# Mutating an antibody Fv against BH2962

The target is the BH2962 protein of Halalkalibacterium halodurans.

Target sequence: MRQLEIIQRWIDENQLVVISLLEDDRKVIGRILHYDSKNRACLVYDDDGKSVHHLALTEIQSIKRTDGMKKGG

Starting Fv, numbered sequentially along each chain: VH: EVQLVESGGGLVQPGGSLRLSCAASEFSISSYDMSWVRQAPGKGLEWVSVITELVLILYADSVKGRFTISRDSSKNTLYLQMNSLRAEDTAVYYCARNLSEDGGGYWGQGTLVTVSS VL: DIQMTQPPSPLFASVGDRVTITCRASQSVKDELAWYQQKPGKAPKLLIYKASTLESGVPSRFSGSGSETEFTLTISSLQPDDFATYYCQQDYSETITFGQGTKVEIK

The predicted pose of the binder on its target:
Amino acid sequence: MRQLEIIQRWIDENQLVVISLLEDDRKVIGRILHYDSKNRACLVYDDDGKSVHHLALTEIQSIKRTDGMKKGG
Amino acid sequence: EVQLVESGGGLVQPGGSLRLSCAASEFSISSYDMSWVRQAPGKGLEWVSVITELVLILYADSVKGRFTISRDSSKNTLYLQMNSLRAEDTAVYYCARNLSEDGGGYWGQGTLVTVSS
Amino acid sequence: DIQMTQPPSPLFASVGDRVTITCRASQSVKDELAWYQQKPGKAPKLLIYKASTLESGVPSRFSGSGSETEFTLTISSLQPDDFATYYCQQDYSETITFGQGTKVEIK
């Protein structure tokens, strides 16, 4: 699986994703803006919060793309 | 030695739910891509889902919305939550550590899920 | 999804035969193709990855070739242990897909 190529395609396509965080199973619905492979961290736009988060992979339980259009918000 | 041991298979009615577990030993599941692959009786291999080392989750179209892959790194265990089960989900389900740039794919023994009235 | 097509089963062969099994992808998978062997009641075993790289511990009579959309698994001299089902698999796209399998049976 070419996961870095998948992440880059999601960035390029502005793909809506659900990011599940390890702390309290919190979720961020948003878009990956950049992935820093050296520091193993990503920059994520939070669609609902209208803000940007810097997340280390150690904070993330999973990232799943959504197949639907972003609904209202 | 690397081992993957699936459990949780059984007989379930259509529309039911089942949770599969895969206990891993001799490696950390968070360091590798981990998949579920199934094989219906007398049929070929069908990939179901993966959670990647970078924590991306991907599903086959046939299971999207019904199945959920997850892992618990503290227990070194991979899970597949299967909901809204159908007769066509009847299969042996394998847990697999996906091959890397240097090969080394590993598979468990499988666990049988039978969906029947 | 990228569809992977193998020859229909069974493929009849005798010990000592050179056996070839083809695999065609519906679109390019570059070299991201693996071959697996499976015997009844057992999990699949990796033979070849990256189209042509032999997995450690696999006998040298197995080899793989091809790229993009056409791939071949070759067994240079079939042994009794090689009667099994063979699957190709791509992992180039966001989905992983297998060929339907080709069972090699004794002639």
């Amino acid at each position: 699986m070419r996961q870095l190529e998948i992440i880059q395609r999601w960035i390029d396509e502005n793909q809506l994703v659900v990011i599940s965080l390890l702390e309290d199973d919190r979720k961020v619905i948003g878009r990956i803006l950049h992935y820093d492979s050296k520091n193993r961290a990503c920059l994520v736009y939070d669609d609902d919060g209208k803000s940007v988060h810097h997340l280390a992979l150690t904070e993330i339980q999973s990232i799943k793309r959504t197949d639907g259009m972003k609904k209202g918000g | 030695e690397v081992q993957l041991v699936e459990s949780g298979g059984g007989l379930v009615q259509p529309g039911g739910s089942l949770r599969l577990s895969c206990a891993a030993s001799e490696f950390s599941i968070s360091s590798y891509d981990m998949s579920w692959v199934r094989q219906a009786p007398g049929k070929g291999l069908e990939w179901v889902s993966v959670i990647t080392e970078l924590v991306l989750i991907l599903y086959a179209d046939s299971v999207k919305g019904r199945f959920t892959i997850s892992r618990d790194s503290s227990k070194n265990t991979l899970y597949l939550q299967m909901n809204s089960l159908r007769a066509e989900d009847t299969a042996v389900y394998y847990c697999a550590r996906n091959l890397s740039e240097d090969g080394g794919g590993y598979w468990g023994q499988g666990t049988l899920v039978t969906v029947s009235s | 999804d990228i569809q992977m097509t193998q020859p229909p089963s069974p493929l009849f062969a005798s010990v000592g035969d050179r056996v070839t099994i083809t695999c065609r992808a519906s679109q390019s998978v570059k070299d991201e193709l693996a071959w697996y062997q499976q015997k009844p009641g057992k999990a699949p075993k990796l033979l070849i990855y990256k189209a042509s790289t032999l997995e450690s511990g696999v006998p040298s009579r197995f080899s793989g070739s091809g790229s993009e959309t056409e791939f071949t698994l070759t067994i240079s001299s079939l042994q009794p242990d090689d009667f099994a089902t063979y699957y190709c698999q791509q992992d180039y796209s966001e989905t992983i897909t297998f060929g339907q399998g080709t069972k090699v049976e004794i002639k």

All structures and binding effects described here are computed, not measured.

## Mutant 1

Q: VH Thr52 hydrogen-bonds to target Gln3 and rests against it. Does Thr52Asp weaken or strengthen the predicted grip?

A: It weakens it greatly. No reliable pose emerges, suggesting that a charge suits this close contact poorly.

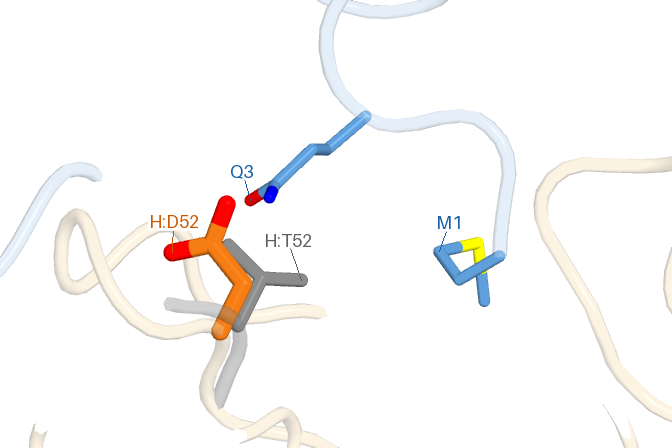
VH Thr52Asp overlaid on the parent's pose near target Met1 and Gln3, with the old side chain gray, the new orange and the target blue. Only one of the repeated predictions is pictured each time, with dashes for its possible hydrogen bonds; the discussion ignores those that don't recur across predictions.

## Mutant 2

Q: VH Glu53 bonds to target Gln3 and Arg40, VH Leu54 contacts target Gln3, Leu4, Ile7, Tyr35 and Leu57, and VH Ile57 lies along target Ser62 and Ile63. Is Glu53Thr + Leu54Asp + Ile57Glu a predicted improvement?

A: Yes, and it becomes the parent sequence. VH Asp54 takes over the salt bridge to target Arg40 and hydrogen-bonds to target Tyr35, while VH Glu57 hydrogen-bonds to target Ser62. These polar pairings may outweigh the lost hydrophobic contacts, though no mutation is isolated.

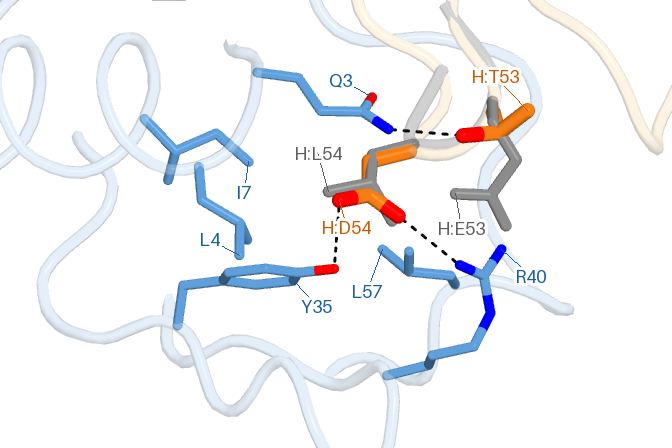
VH Leu54Asp + Glu53Thr with target Gln3, Tyr35 and Arg40.

## Mutant 3

Q: VH Asp54 bonds to target Gln3, Tyr35 and Arg40, and VH Leu56 nestles against target Gln3, Ile6, Ile7, Trp10 and Ile63. True or false: Asp54Trp + Leu56Tyr should favor binding.

A: False; it is predicted to disfavor binding strongly. VH Tyr56 keeps the same neighbors, and VH Trp54 reaches further but loses the salt bridge and the bond to target Tyr35. Bulk apparently cannot replace them.

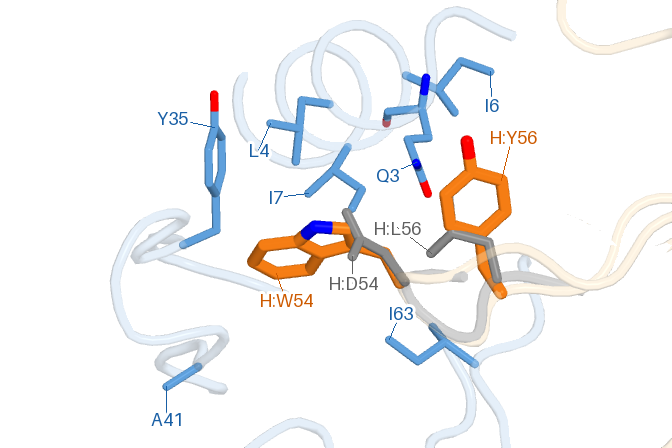
VH Asp54Trp + Leu56Tyr with target Gln3, Ile7 and Tyr35.

## Mutant 4

Q: VL Asp91 grazes target Met1 and Arg2. Which way does Asp91Arg move predicted binding?

A: Sharply downward. VL Arg91 makes a backbone hydrogen bond with target Met1, but the pose shifts and neighboring contacts disappear. A long cation may clash with the target's positive N-terminal end.

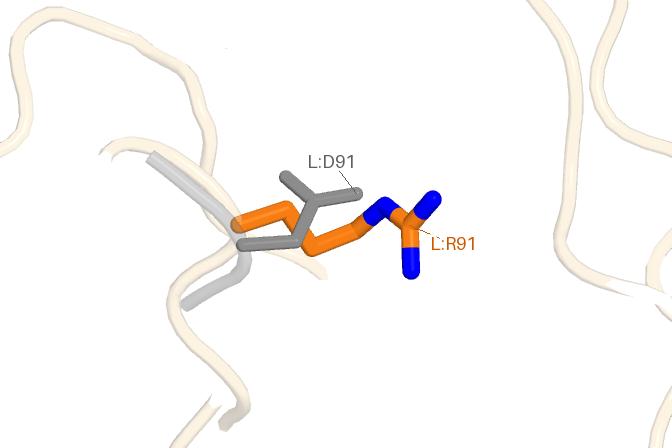
VL Asp91Arg, with the parent overlaid on the new pose and no target residue near enough to draw.

## Mutant 5

Q: VH Leu99 has no stable target contact, and VL Glu32 only brushes target Arg2. Does VH Leu99Phe + VL Glu32Tyr loosen or tighten the modelled grip?

A: It tightens it, and both mutations are carried forward. VL Tyr32 lies against target Arg2, a partner that suits aromatic rings. VH Phe99 still makes no stable contact, although an indirect contribution remains possible.

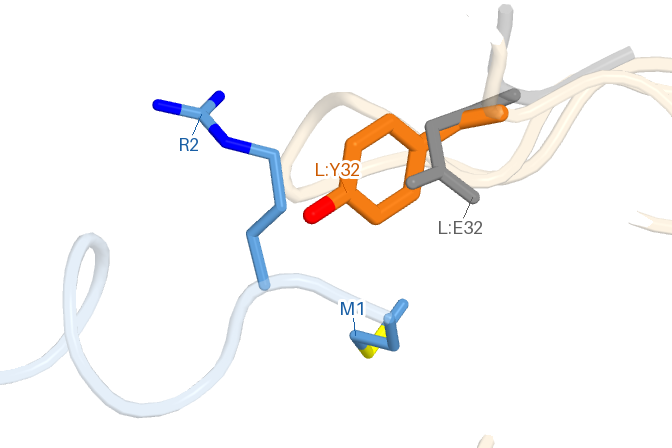
VL Glu32Tyr with target Met1 and Arg2.

## Mutant 6

Q: VH Asp54 pairs with target Arg40, and VL Tyr92 holds target Arg2. VL Glu94 contacts target Ile6 and bonds to target Arg9, Trp10 and Arg65. Is VH Asp54Gln + VL Tyr92Phe + VL Glu94Thr expected to beat the parent sequence?

A: No, it is a large step backward. VL Phe92 preserves its contacts, but VL Thr94 reaches only target Ile6. Removing both acids eliminates their salt bridges, the likeliest cause.

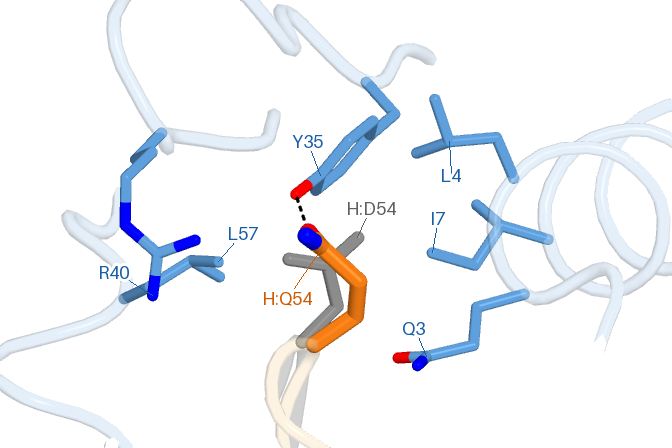
VH Asp54Gln with target Gln3, Tyr35 and Arg40.

## Mutant 7

Q: VL Tyr92 leans on target Arg2, and VL Glu94 spans target Ile6, Arg9, Trp10 and Arg65. True or false: Tyr92Leu + Glu94Asp should favor binding.

A: False; predicted binding suffers badly. VL Leu92 keeps only a backbone bond to target Arg2. VL Asp94 retains the salt bridges but loses target Ile6 and Trp10, so charge alone seems insufficient.

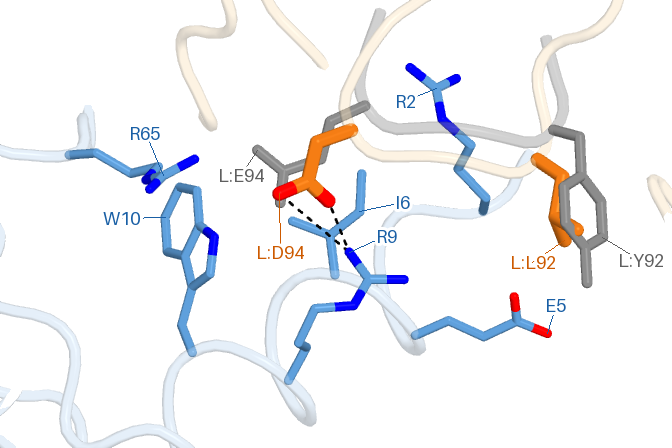
VL Glu94Asp + Tyr92Leu with target Arg2, Arg9, Trp10 and Arg65.

## Mutant 8

Q: VH Thr53 and Asp54 both bond to target Gln3 and Arg40, while VL Glu94 reaches target Ile6 and Trp10. In which direction does VH Thr53Tyr + VH Asp54Val + VL Glu94Asp take computed binding?

A: Downward. VH Tyr53 bonds only through backbone, VH Val54 gives up target Tyr35 and Arg40, and VL Asp94 again keeps just its salt bridges. Any of these losses could contribute.

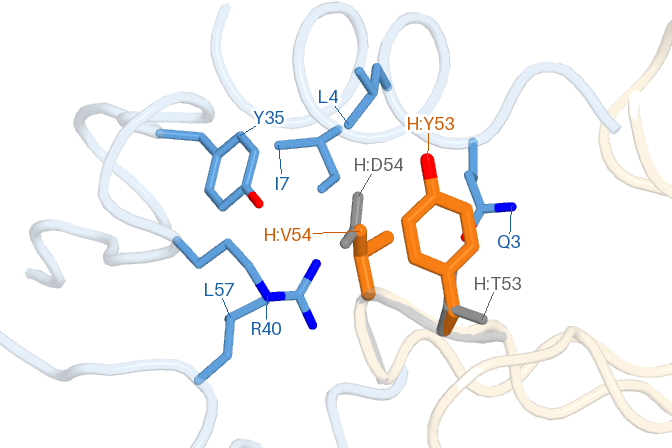
VH Asp54Val + Thr53Tyr with target Gln3, Tyr35 and Arg40.

## Mutant 9

Q: VH Thr53 hydrogen-bonds to target Gln3 and Arg40, and VH Glu57 runs beside target Ser62, Ile63 and Lys64. Does Thr53Leu + Glu57Trp weaken or strengthen the predicted grip?

A: It weakens it severely. Larger hydrophobic side chains may fit these polar sites poorly, but the placement is too uncertain to show why.

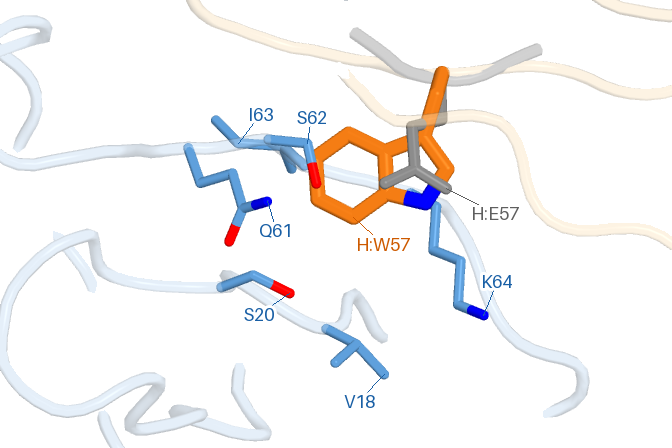
VH Glu57Trp overlaid on the parent's pose beside target Ser62, Ile63 and Lys64.

## Mutant 10

Q: VH Thr53 bonds to target Gln3 and Arg40, and VL Asp91 to the backbone of target Met1. Is VH Thr53Ser + VL Asp91His a predicted improvement?

A: No, it is far worse. The pose moves, leaving VH Ser53 just skimming target Arg2 and VL His91 bonded backbone to backbone with target Met1. The similar shift with VL Asp91Arg suggests that this aspartate helps position the Fv.

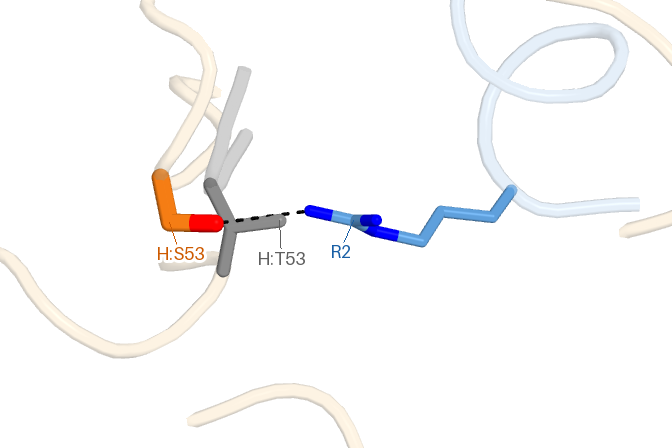
VH Thr53Ser near target Arg2, with the parent overlaid on the new pose.

## Mutant 11

Q: VH Ile51 grazes target Gln61 and Ser62, while VH Thr53 and Asp54 engage target Gln3 and Arg40. True or false: Ile51Val + Thr53Asp + Asp54Asn should favor binding.

A: False; modelled binding declines. VH Val51 loses touch, and VH Asp53 bonds as threonine did. VH Asn54 keeps target Tyr35, but neither it nor its neighbor forms the salt bridge to target Arg40, so the acid's position may matter.

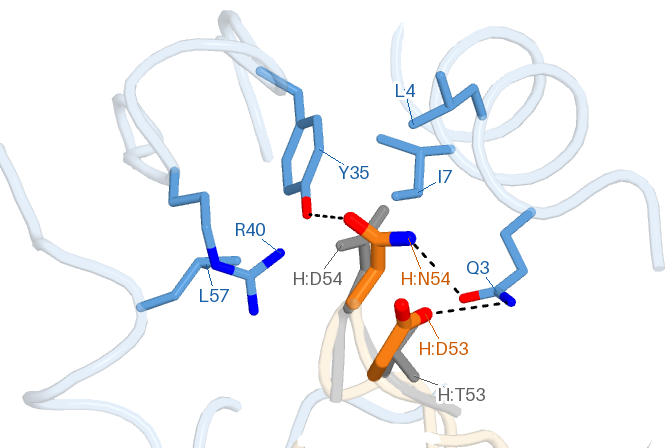
VH Asp54Asn + Thr53Asp with target Gln3, Tyr35 and Arg40.

## Mutant 12

Q: VH Asp33 brushes target Met1 and Gln3, VH Leu56 meets target Ile6, Ile7 and Trp10, and VH Glu57 adjoins target Lys64. Which way does Asp33Glu + Leu56Glu + Glu57Arg move predicted binding?

A: Steeply downward, with no dependable pose. Plausibly, VH Glu56 puts charge on a hydrophobic patch while VH Arg57 repels target Lys64.

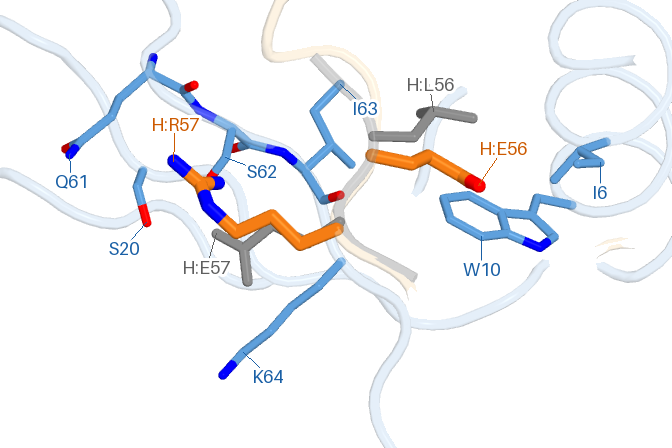
VH Leu56Glu + Glu57Arg overlaid on the parent's pose near target Ile6, Trp10 and Lys64.

## Mutant 13

Q: VH Asp54 bonds to target Tyr35 and Arg40, and VH Val55 contacts target Ile60, Ser62 and Ile63. Does Asp54Ile + Val55Gly loosen or tighten the modelled grip?

A: Neither; it is essentially unchanged, and the parent sequence stays. VH Ile54 contacts target Gln3, Ile7 and Leu57, and VH Gly55 keeps the backbone bond to target Ile63. Hydrophobic contact may offset the lost bonds in this combination.

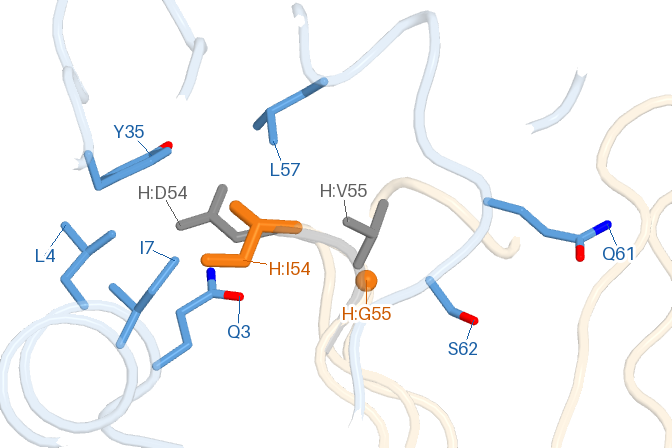
VH Asp54Ile + Val55Gly with target Ile7, Leu57 and Ser62.

## Mutant 14

Q: VH Tyr59 makes only glancing contact with target Lys64. Is Tyr59Gly expected to improve on the parent sequence?

A: Yes, and it is carried forward. VH Gly59 has no stable target contact, and VH Val55 and Glu57 ease away from target Ser62. The contacts do not explain the gain.

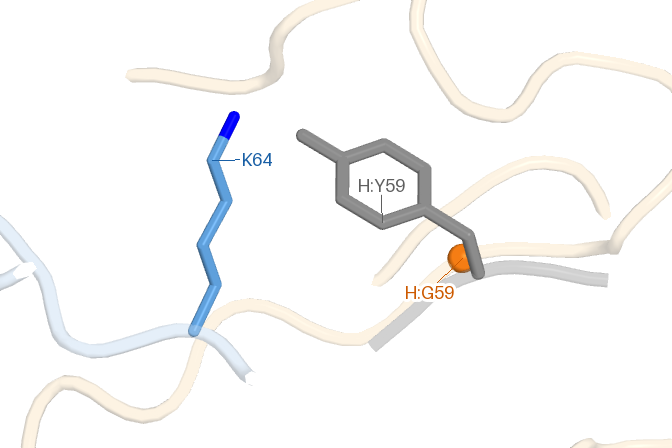
VH Tyr59Gly with target Lys64.

## Mutant 15

Q: VH Asp33 and Val50 each skim target Met1. True or false: Asp33Glu + Val50Asn should favor binding.

A: False; predicted binding falls greatly. VH Glu33 gains a salt bridge to target Arg2, which VH Asn50 brushes. However, VL Asp91 and Tyr92 lose their bonds to target Met1 and Arg2, probably a greater cost.

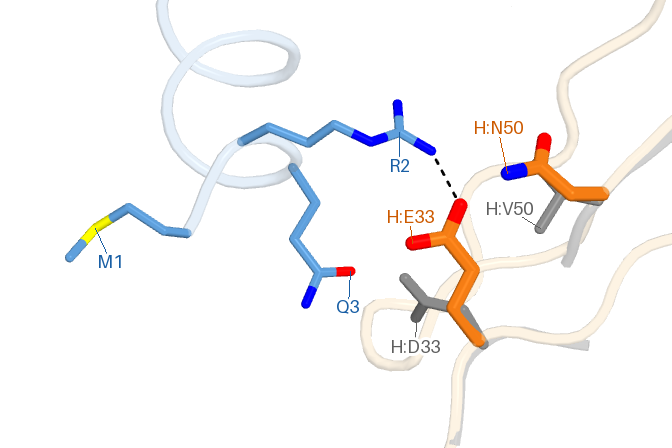
VH Asp33Glu + Val50Asn with target Met1, Arg2 and Gln3.

## Mutant 16

Q: VH Asp54 bonds to target Tyr35 and Arg40, VH Glu57 bonds to target Ser62, and VL Tyr32 rests on target Arg2. In which direction does VH Asp54Leu + VH Glu57Leu + VL Tyr32Glu take computed binding?

A: Downward. The leucines make nonpolar contacts but forfeit those side-chain bonds. VL Glu32 forms a salt bridge with target Arg2 as VL Tyr92 loses its backbone bond there, an apparently poor exchange overall.

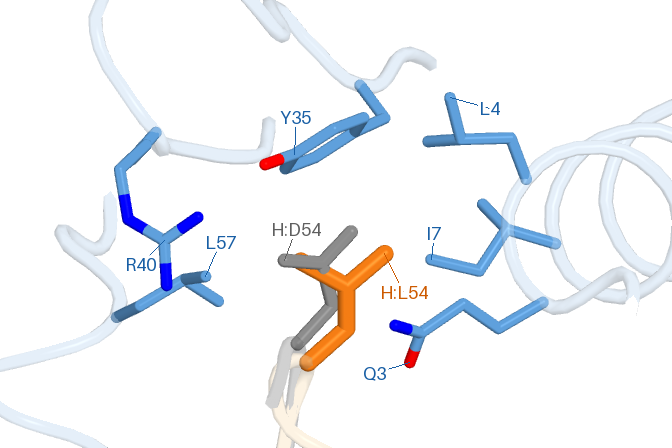
VH Asp54Leu with target Leu4, Ile7, Tyr35 and Arg40.

## What this target wants

Mutant 14 is the best design, predicted to bind far better than the start and with a confidently modelled interface. It carries VH Glu53Thr + Leu54Asp + Ile57Glu + Tyr59Gly + Leu99Phe and VL Glu32Tyr.

Final sequence: VH: EVQLVESGGGLVQPGGSLRLSCAASEFSISSYDMSWVRQAPGKGLEWVSVITTDVLELGADSVKGRFTISRDSSKNTLYLQMNSLRAEDTAVYYCARNFSEDGGGYWGQGTLVTVSS VL: DIQMTQPPSPLFASVGDRVTITCRASQSVKDYLAWYQQKPGKAPKLLIYKASTLESGVPSRFSGSGSETEFTLTISSLQPDDFATYYCQQDYSETITFGQGTKVEIK

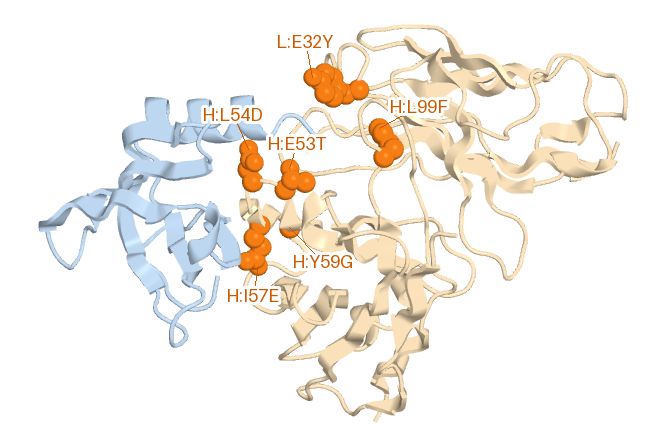
The final complex, with the target pale blue, the binder pale orange and side chains that differ from the start as orange spheres.

The second VH binding loop carries much of the interface. The predictions favor threonines at VH 52 and 53 for target Gln3, and aspartate at VH 54 for target Tyr35 and Arg40, although isoleucine there ties when paired with VH Gly55. They favor leucine at VH 56 against target Ile6, Ile7 and Trp10. VH 55 and 57 bond through their backbones to target Ile63, with glutamate preferred at 57 and glycine beating tyrosine at nearby VH 59.

In VL, the predictions favor aromatic rings at 32 and 92 around target Arg2, aspartate at 91 beside target Met1, and glutamate at 94, long enough to reach target Trp10 as well as Arg9 and Arg65.

They disfavor aspartate at VH 52 and arginine at VL 91, each tested alone. Combinations also fare poorly when they add bulk or charge at VH 56, shorten VL 94, or disturb the hydrogen bonds to the target's first two residues.